Target sequence: MSYQDELYHLAREIDATVAAVEQAATGAARNRVTWMLPGELGSVTVTGAGELVDVSVDVAAMKDYSTASLSRQLLLGIQRAEETAARRFETAIAAVRDEERLV

Starting antibody Fv, heavy and light variable domains: VH: QVQLLESGGGLVQPGRSLRLSCAASGFTFSSYDMHWVRQPPGKGLEWVSGSEAITGDTVYADSVKGRFTISRDSAKNSLHLQMNSLRVEDTALYYCAKVKDYDGDPASLTEAFGIWGQGTMVTVSS VL: AIRMTQSPSSLSASVGDRVTITCRASQSIGDFLNWYQQKPGKAPNLLIYAASRLHSGVPSRFSGSGSGTDFTLTISSLQPEDFATYYCQQGFKRPLTFGGGTKVEIK

Backbone model:
Amino acid sequence: MSYQDELYHLAREIDATVAAVEQAATGAARNRVTWMLPGELGSVTVTGAGELVDVSVDVAAMKDYSTASLSRQLLLGIQRAEETAARRFETAIAAVRDEERLV
Amino acid sequence: QVQLLESGGGLVQPGRSLRLSCAASGFTFSSYDMHWVRQPPGKGLEWVSGSEAITGDTVYADSVKGRFTISRDSAKNSLHLQMNSLRVEDTALYYCAKVKDYDGDPASLTEAFGIWGQGTMVTVSS
Amino acid sequence: AIRMTQSPSSLSASVGDRVTITCRASQSIGDFLNWYQQKPGKAPNLLIYAASRLHSGVPSRFSGSGSGTDFTLTISSLQPEDFATYYCQQGFKRPLTFGGGTKVEIK
Repeated sequence: MSYQDELYHLAREIDATVAAVEQAATGAARNRVTWMLPGELGSVTVTGAGELVDVSVDVAAMKDYSTASLSRQLLLGIQRAEETAARRFETAIAAVRDEERLV
Repeated sequence: QVQLLESGGGLVQPGRSLRLSCAASGFTFSSYDMHWVRQPPGKGLEWVSGSEAITGDTVYADSVKGRFTISRDSAKNSLHLQMNSLRVEDTALYYCAKVKDYDGDPASLTEAFGIWGQGTMVTVSS
Repeated sequence: AIRMTQSPSSLSASVGDRVTITCRASQSIGDFLNWYQQKPGKAPNLLIYAASRLHSGVPSRFSGSGSGTDFTLTISSLQPEDFATYYCQQGFKRPLTFGGGTKVEIK
């Protein structure tokens, strides 16, 4: 087997790995992450890529919270939703890479 | 230099009224939430009422709702507590408190009372 | 209303001792827990905010921990000036509420 044949097979393997990673990334980005705010205050939704899509707040529940408390809870909720999305994305990518190594 | 100075306390009979004042200086009064917290002699701290700067909302402990009214006088940079229908159990040292400044870290937004006055004593006794 | 339960209600300790005071909330308050020190005849002073963050000017022997419902204030090496009553307070939800206090006495 020539060294040119080995380089060709390596290039094809890299291409397949890149395609598998891109497909997993696309799938992960389609899945939404919704984080429930404490106290039944509402929810925050981000994309699988971590981009904010929706903030839903129960107006009746808002009266139980100061503006500062509400603001901080919303900020923390957004941060936790984004962190969760990032972890799920990284886990999905790592699983693809581990499967490629086994195959 | 941030200062809070309470006044208006005194000895009154049950059913009477008092108006407490808190003179504020050293900060932009209209920008910060302000609260009244009381302490009966020999007892712990009890939150009484709060005034939100941004929304203008006023909130009260259940024990004082309908009897106490918190208000602001922006021209004088003062917080007030109108106390009507006073009861013996309202006897306490009344503190004015300012919520801790935002310091660039969202963790500072926990409704902590960073500055307190020295308090004004209200005694309700027949 | 969210009940805040402190324990112990009082304690005696020697200078240099490690002192731990606990605070329990009747429901989760995240990290919206603040600690105060009150010396006799004085107004309270803020020690800790957001469960674990040291307020400006507070000695590093004070520390806080916890999240959710269970919180602790620790004084790593008790000093004579730490004779005081300590209060926890939740800032999460109205009405704002304080613990019943813990009186620390120096032997």

The target was a YbaB/EbfC DNA-binding family protein from Amycolatopsis. The site ran from K63 to R80, helical except for a loop at Y65 and S66, and included P38 from another loop. Binder residues carry H: or L: for the heavy or light chain and are numbered sequentially along each chain, without an antibody numbering scheme; target residues have no prefix. All structures and changes in binding described here were computed, and none was measured.

In the starting design, CDR-H3 lay against the helix around R72, while H:E52 in CDR-H2 hydrogen-bonded to T67. CDR-L1 met R72 as well, and CDR-L3 covered P38, K63 to Y65, S69 and Q73. Each trial was compared with the reference, the best design up to that point, beginning with this one.

With L to Y at position H:109, F to L at L:32 and K to E at L:93, the binder was predicted to hold the target far less firmly in the first trial. H:L109 had rested against A68 and R72, L:F32 against S69, R72 and Q73, and L:K93 against D64 and Y65. The variant could not be placed reliably, so its contacts were unknown. Reshaping two side chains around R72 while putting an acid beside D64 offered several possible causes.

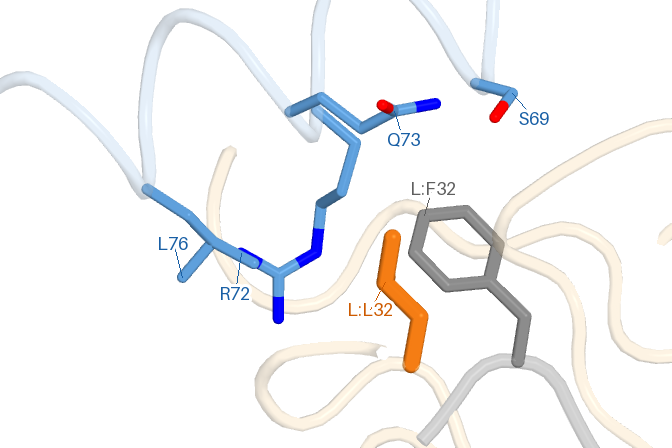
F to L at position L:32 beside S69, R72, Q73 and L76, with the old side chain gray, the new one orange and target residues blue. In every panel, a dashed line is a polar contact in that particular model; the text follows the consensus of the predictions, so the two can differ.

Probably, E to D at position H:111 and D to Q at L:31 left the binder binding less tightly in the second trial. H:E111 had hydrogen-bonded to S66, and L:D31 had formed a salt bridge with R72. Aspartate has a shorter reach than glutamate, and neutral glutamine cannot form a salt bridge, but without a dependable model of the complex neither explanation could be checked.

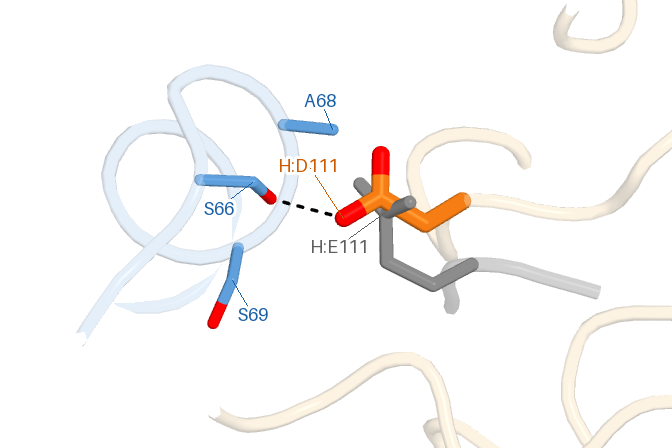
E to D at position H:111, with S66, A68 and S69.

Put simply, P to I at position H:106 and R to K at L:94 made the binder stick more tightly in the third trial's prediction. Proline had leaned on L75 alone, whereas isoleucine reached R72, L75 and L76 and kept the backbone hydrogen bond to R72. A branched hydrocarbon plausibly suited the two leucines and the aliphatic stem of the arginine. At L:94, lysine kept the backbone pairing with D64, moved its other hydrogen bond from the backbone of K63 to that of M62, and lay against Y65 and S66. Elsewhere H:D33 gained a hydrogen bond to T67 and H:E111 lost its bond to S66, among other shifts. Both edits entered the reference, their separate shares unknown.

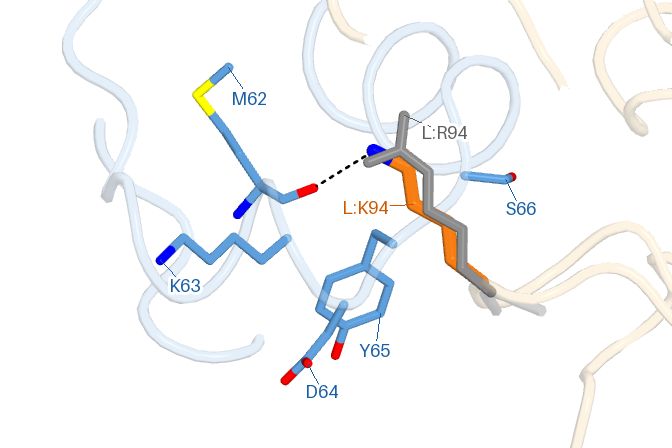
R to K at position L:94 near M62 through S66, with the old binder laid onto the new pose.

In the fourth trial's variant, with I to P at position H:106, L to Y at H:109 and K to A at L:94, the predicted bond with the target was much weaker than in the reference. No trustworthy pose emerged. The edits removed the isoleucine that covered L75 and L76, shortened the side chain lying along Y65 and S66, and put a bulky ring where leucine had fitted against A68 and S71. Tyrosine at H:109 had now appeared in two large losses, though never alone.

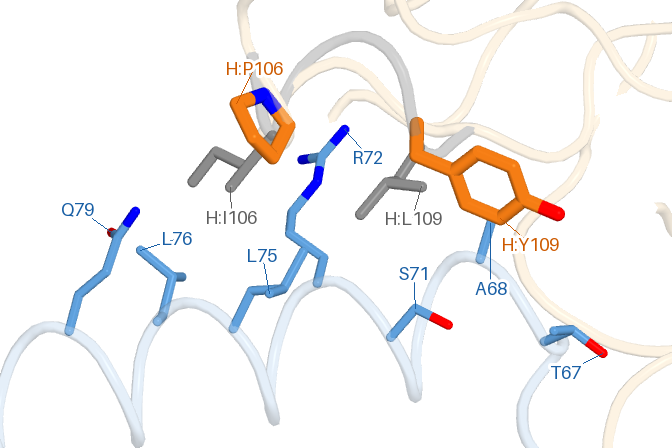
L to Y at position H:109 and I to P at H:106 near A68, S71, R72, L75 and L76, with the variant laid onto the earlier design's pose.

With L to G at position H:109 and K to H at L:93, computed binding in the fifth trial came out weaker than for the reference. Glycine offered no side chain for A68 and S71 and may have loosened CDR-H3. Histidine, shorter and mostly neutral, may have been a poorer neighbor for D64 than lysine. The pose was too uncertain to confirm either idea.

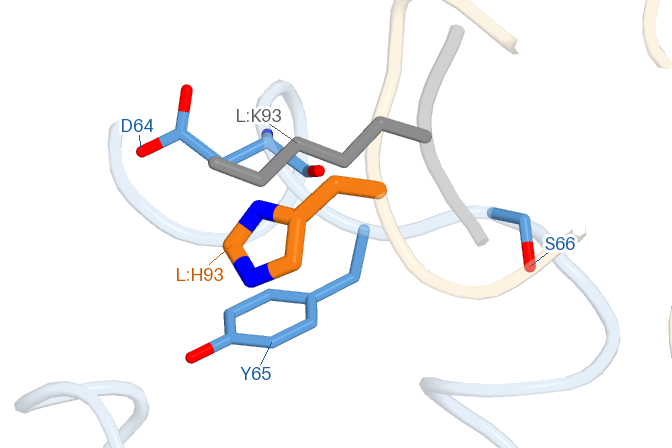
K to H at position L:93, with D64, Y65 and S66.

With F to S at position L:32 and G to R at L:91, the sixth trial's binder was expected to grip the target far worse. L:F32 had covered A68, S69 and R72, a surface that serine could hardly span. L:G91 had made a backbone hydrogen bond to S66, and arginine there added bulk and positive charge in the neighborhood of R72. These remained inferences, since the variant settled into no credible position.

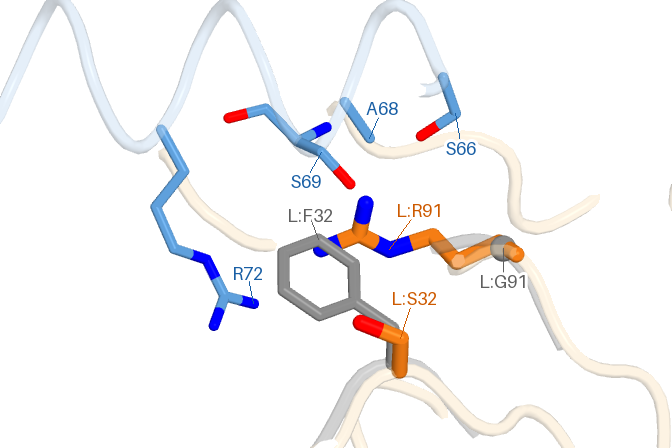
F to S at position L:32 and G to R at L:91 near S66, A68, S69 and R72, with the variant laid onto the earlier design's pose.

With G to D at both positions L:30 and L:91, the binder was predicted to hold the target more firmly in the seventh trial. L:G30 had made no lasting contact, and its replacement formed a salt bridge with R80. L:D91 gave up the backbone hydrogen bond to S66 and only grazed S69, so its contacts explained little, although extra negative charge may have suited this arginine-bearing helix. L:D31 also gained a backbone hydrogen bond to R72, and H:E52 bonded to the backbone of T67 as H:D33 let go of that residue. Both aspartates were carried forward.

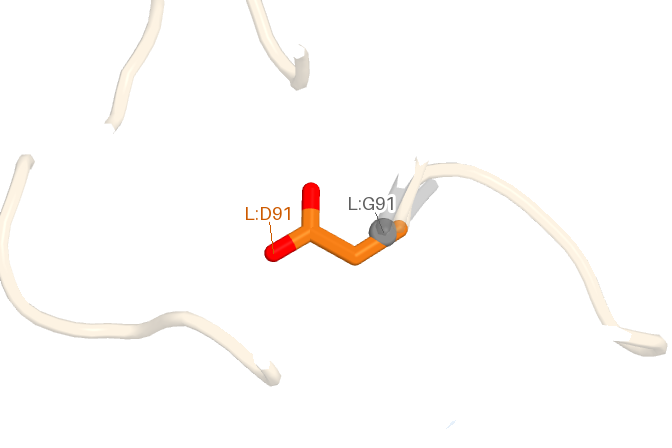
G to D at position L:91, with the old binder laid onto the new pose and no target residue close enough to be drawn.

Probably, I to V at position H:106 and A to L at H:107 left the binder binding less tightly in the eighth trial. Valine, one carbon smaller, kept L75 but lost R72 and L76. H:L107 made a backbone hydrogen bond to R72, which alanine had only brushed, yet its larger side chain found no packing partner. The salt bridge from L:D30 to R80 also disappeared, and new light-chain backbone bonds to S66 apparently did not compensate.

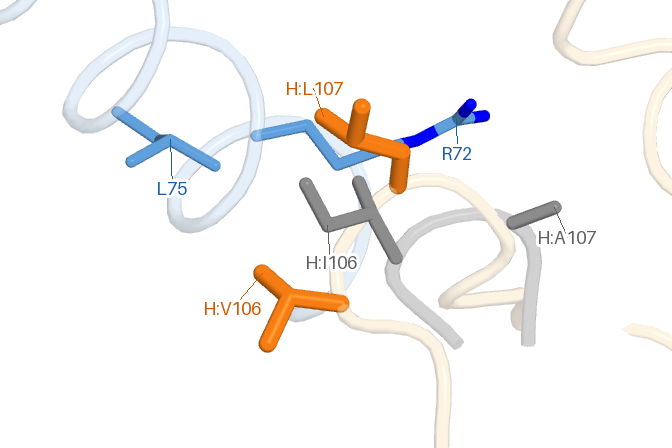
I to V at position H:106 and A to L at H:107 beside R72 and L75, with the old binder laid onto the new pose.

Put simply, E to V at position H:111, D to P at L:30 and D to V at L:91 made the ninth trial's binder stick less tightly in the model. H:V111 scarcely reached S66, against which glutamate had rested. L:P30 traded the R80 salt bridge for a glancing contact with P38, and L:V91 stayed as marginal to S69 as aspartate had been. Removing three acids near a basic helix may have cost both a specific ion pair and broader attraction.

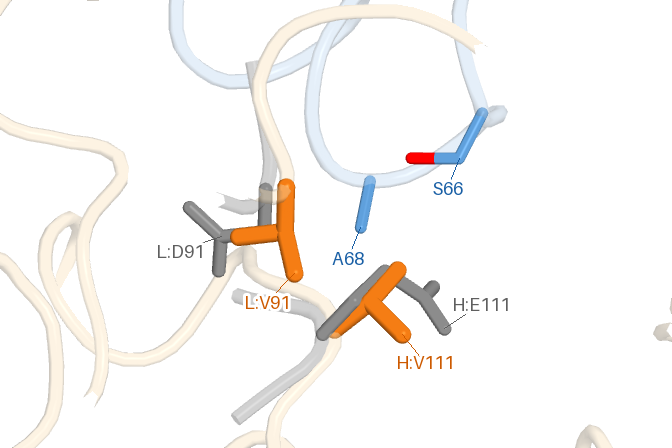
E to V at position H:111 and D to V at L:91, with S66 and A68.

In the tenth trial's variant, with K to R at position H:100, D to G at L:31 and K to W at L:94, the modelled bond with the target was stronger than in the reference. Neither residue at H:100 made steady contact. L:G31 kept the backbone hydrogen bond to R72 but lost the salt bridge, which was therefore dispensable in this combination. L:W94 met the same D64, Y65 and S66 as lysine and preserved the backbone pairing with D64. Its broad ring may have covered that stretch better, but the contacts did not establish the source of the gain. All three edits joined the reference.

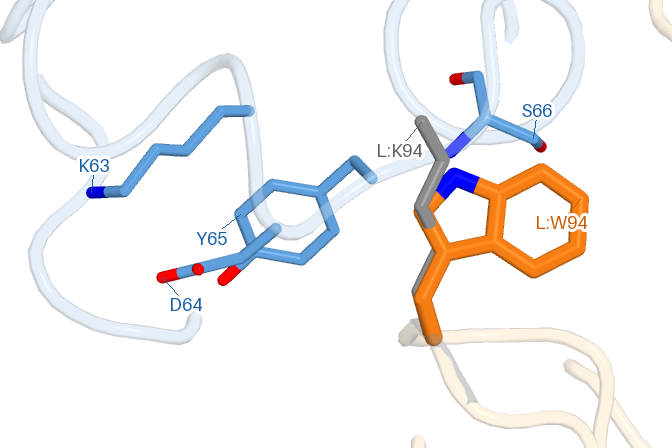
K to W at position L:94, with K63, D64, Y65 and S66.

With V to W at position H:99, K to L at L:93 and W to K at L:94, predicted binding in the eleventh trial came out far weaker than for the reference. H:V99 had no regular contact with the target, so a tryptophan there may have disturbed the base of CDR-H3. The light-chain edits replaced two neighbors of Y65, though lysine at L:94 had served in earlier references. The lack of a reliable pose left the cause open.

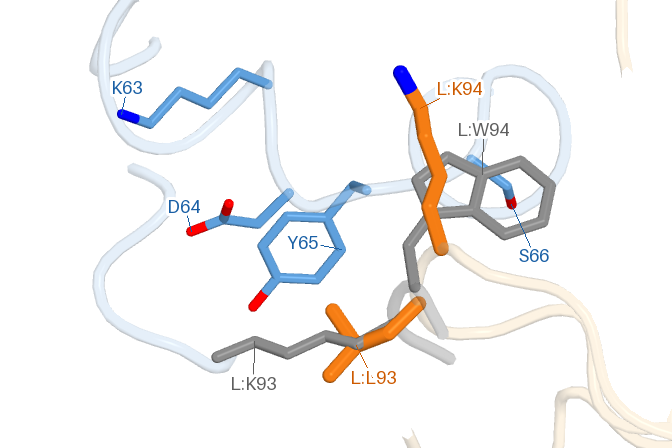
W to K at position L:94 and K to L at L:93, with K63 through S66.

With G to A at position L:31 and D to G at L:91, the twelfth trial's binder was computed to grip the target far worse. L:A31 lost the backbone hydrogen bond to R72 and only skimmed that residue. L:G91 stayed faintly in touch with S69 but lacked the acid that had been near R72. Weaker support for this arginine was a plausible cause, although H:A107 gained a backbone bond to it and the contact changes were small for so large a loss.

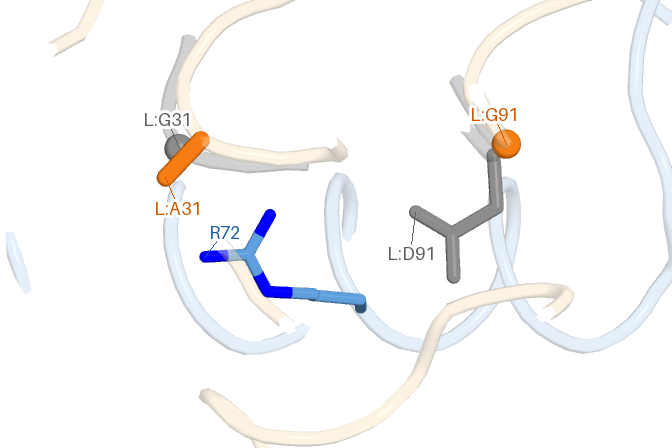
D to G at position L:91 and G to A at L:31, with R72.

With G to A at position L:31 and F to G at L:92, the binder was predicted to hold the target far less firmly in the thirteenth trial. Alanine again lost the bond to R72. L:G92 retained the backbone hydrogen bond to S69, but all of the ring's packing against P38, Y65 and Q73 vanished. That uncovered surface probably mattered, though the alanine shared with the previous trial could also have contributed.

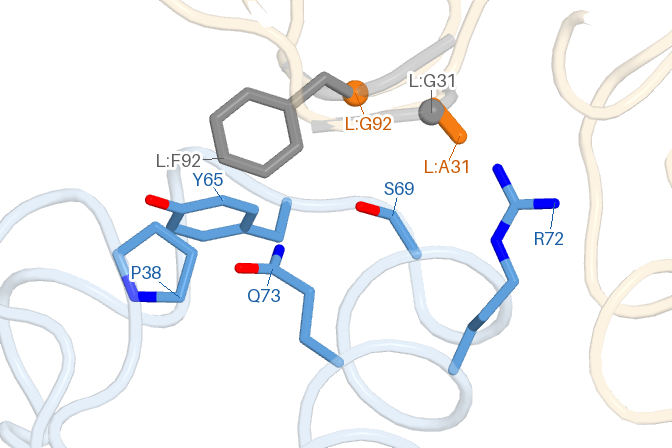
F to G at position L:92 and G to A at L:31, with P38, Y65, S69, R72 and Q73.

Probably, I to P at position H:106 and F to W at L:92 left the binder binding less tightly in the fourteenth trial. Tryptophan reproduced the contacts of phenylalanine, and L:D91 even gained a salt bridge with R72. Proline, like valine earlier, reached only L75. Losing R72 and L76 there was the likelier cause, although a cost from the larger ring could not be excluded.

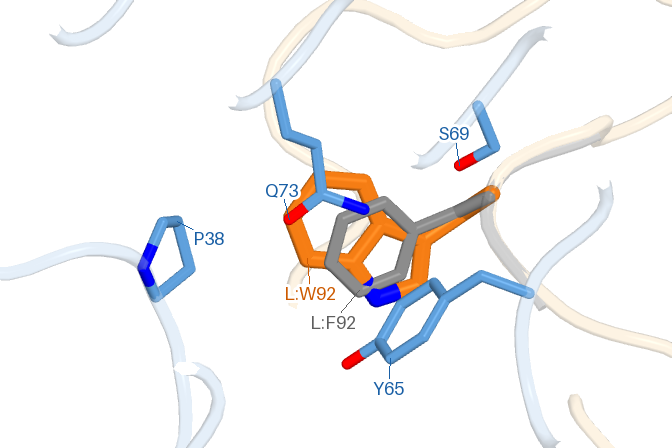
F to W at position L:92, with P38, Y65, S69 and Q73.

Put simply, L to S at position H:109 and D to T at L:91 made the binder stick far less tightly in the fifteenth trial's prediction. Serine touched A68 instead of S71 and R72, and H:I106 shifted toward S71, losing R72 and L76. This suggested that the leucine had also helped position its loop. L:T91 made only slight contact with S69 and removed the charge near R72.

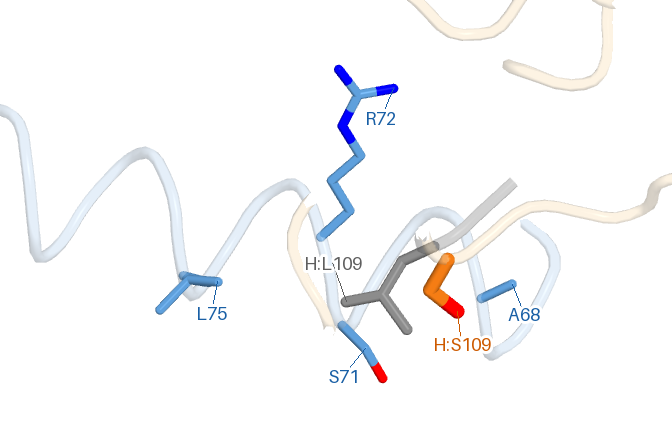
L to S at position H:109, with A68, S71, R72 and L75.

The best design overall was the tenth trial's, carrying H:R100, H:I106, L:D30, L:G31, L:D91 and L:W94. It was predicted to bind far better than the start, with moderate confidence in its modelled interface.

Final design: VH: QVQLLESGGGLVQPGRSLRLSCAASGFTFSSYDMHWVRQPPGKGLEWVSGSEAITGDTVYADSVKGRFTISRDSAKNSLHLQMNSLRVEDTALYYCAKVRDYDGDIASLTEAFGIWGQGTMVTVSS VL: AIRMTQSPSSLSASVGDRVTITCRASQSIDGFLNWYQQKPGKAPNLLIYAASRLHSGVPSRFSGSGSGTDFTLTISSLQPEDFATYYCQQDFKWPLTFGGGTKVEIK

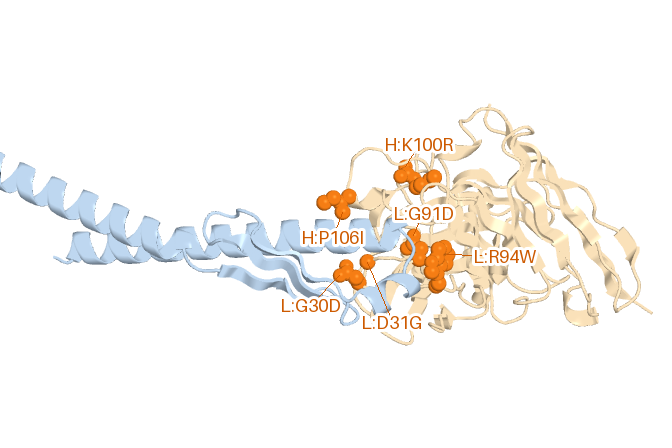
The whole final complex, with the target pale blue, the binder pale orange and side chains that differ from the start as orange spheres.

Because edits always came in groups, the preferences at single positions remained inferences. The predictions favored hydrophobic coverage of the helix, with isoleucine at H:106 spanning R72, L75 and L76, leucine at H:109 against S71 and R72, and phenylalanine at L:32 over S69, R72 and Q73. They also favored aromatic rings at the loops, with L:F92 against P38 and Y65 and L:W94 along D64 to S66, beside L:K93. The favored polar features were an acid at L:30 for R80, another at L:91 near R72, glycine at L:31 with its backbone bonded to R72, and glutamates at H:52 and H:111 facing T67 and S66. The changes to avoid, on these predictions, were shrinking H:106 or L:32, stripping the ring from L:92, replacing H:L109 with a tiny or aromatic residue, putting alanine at L:31, and removing the acids at L:30 and L:91.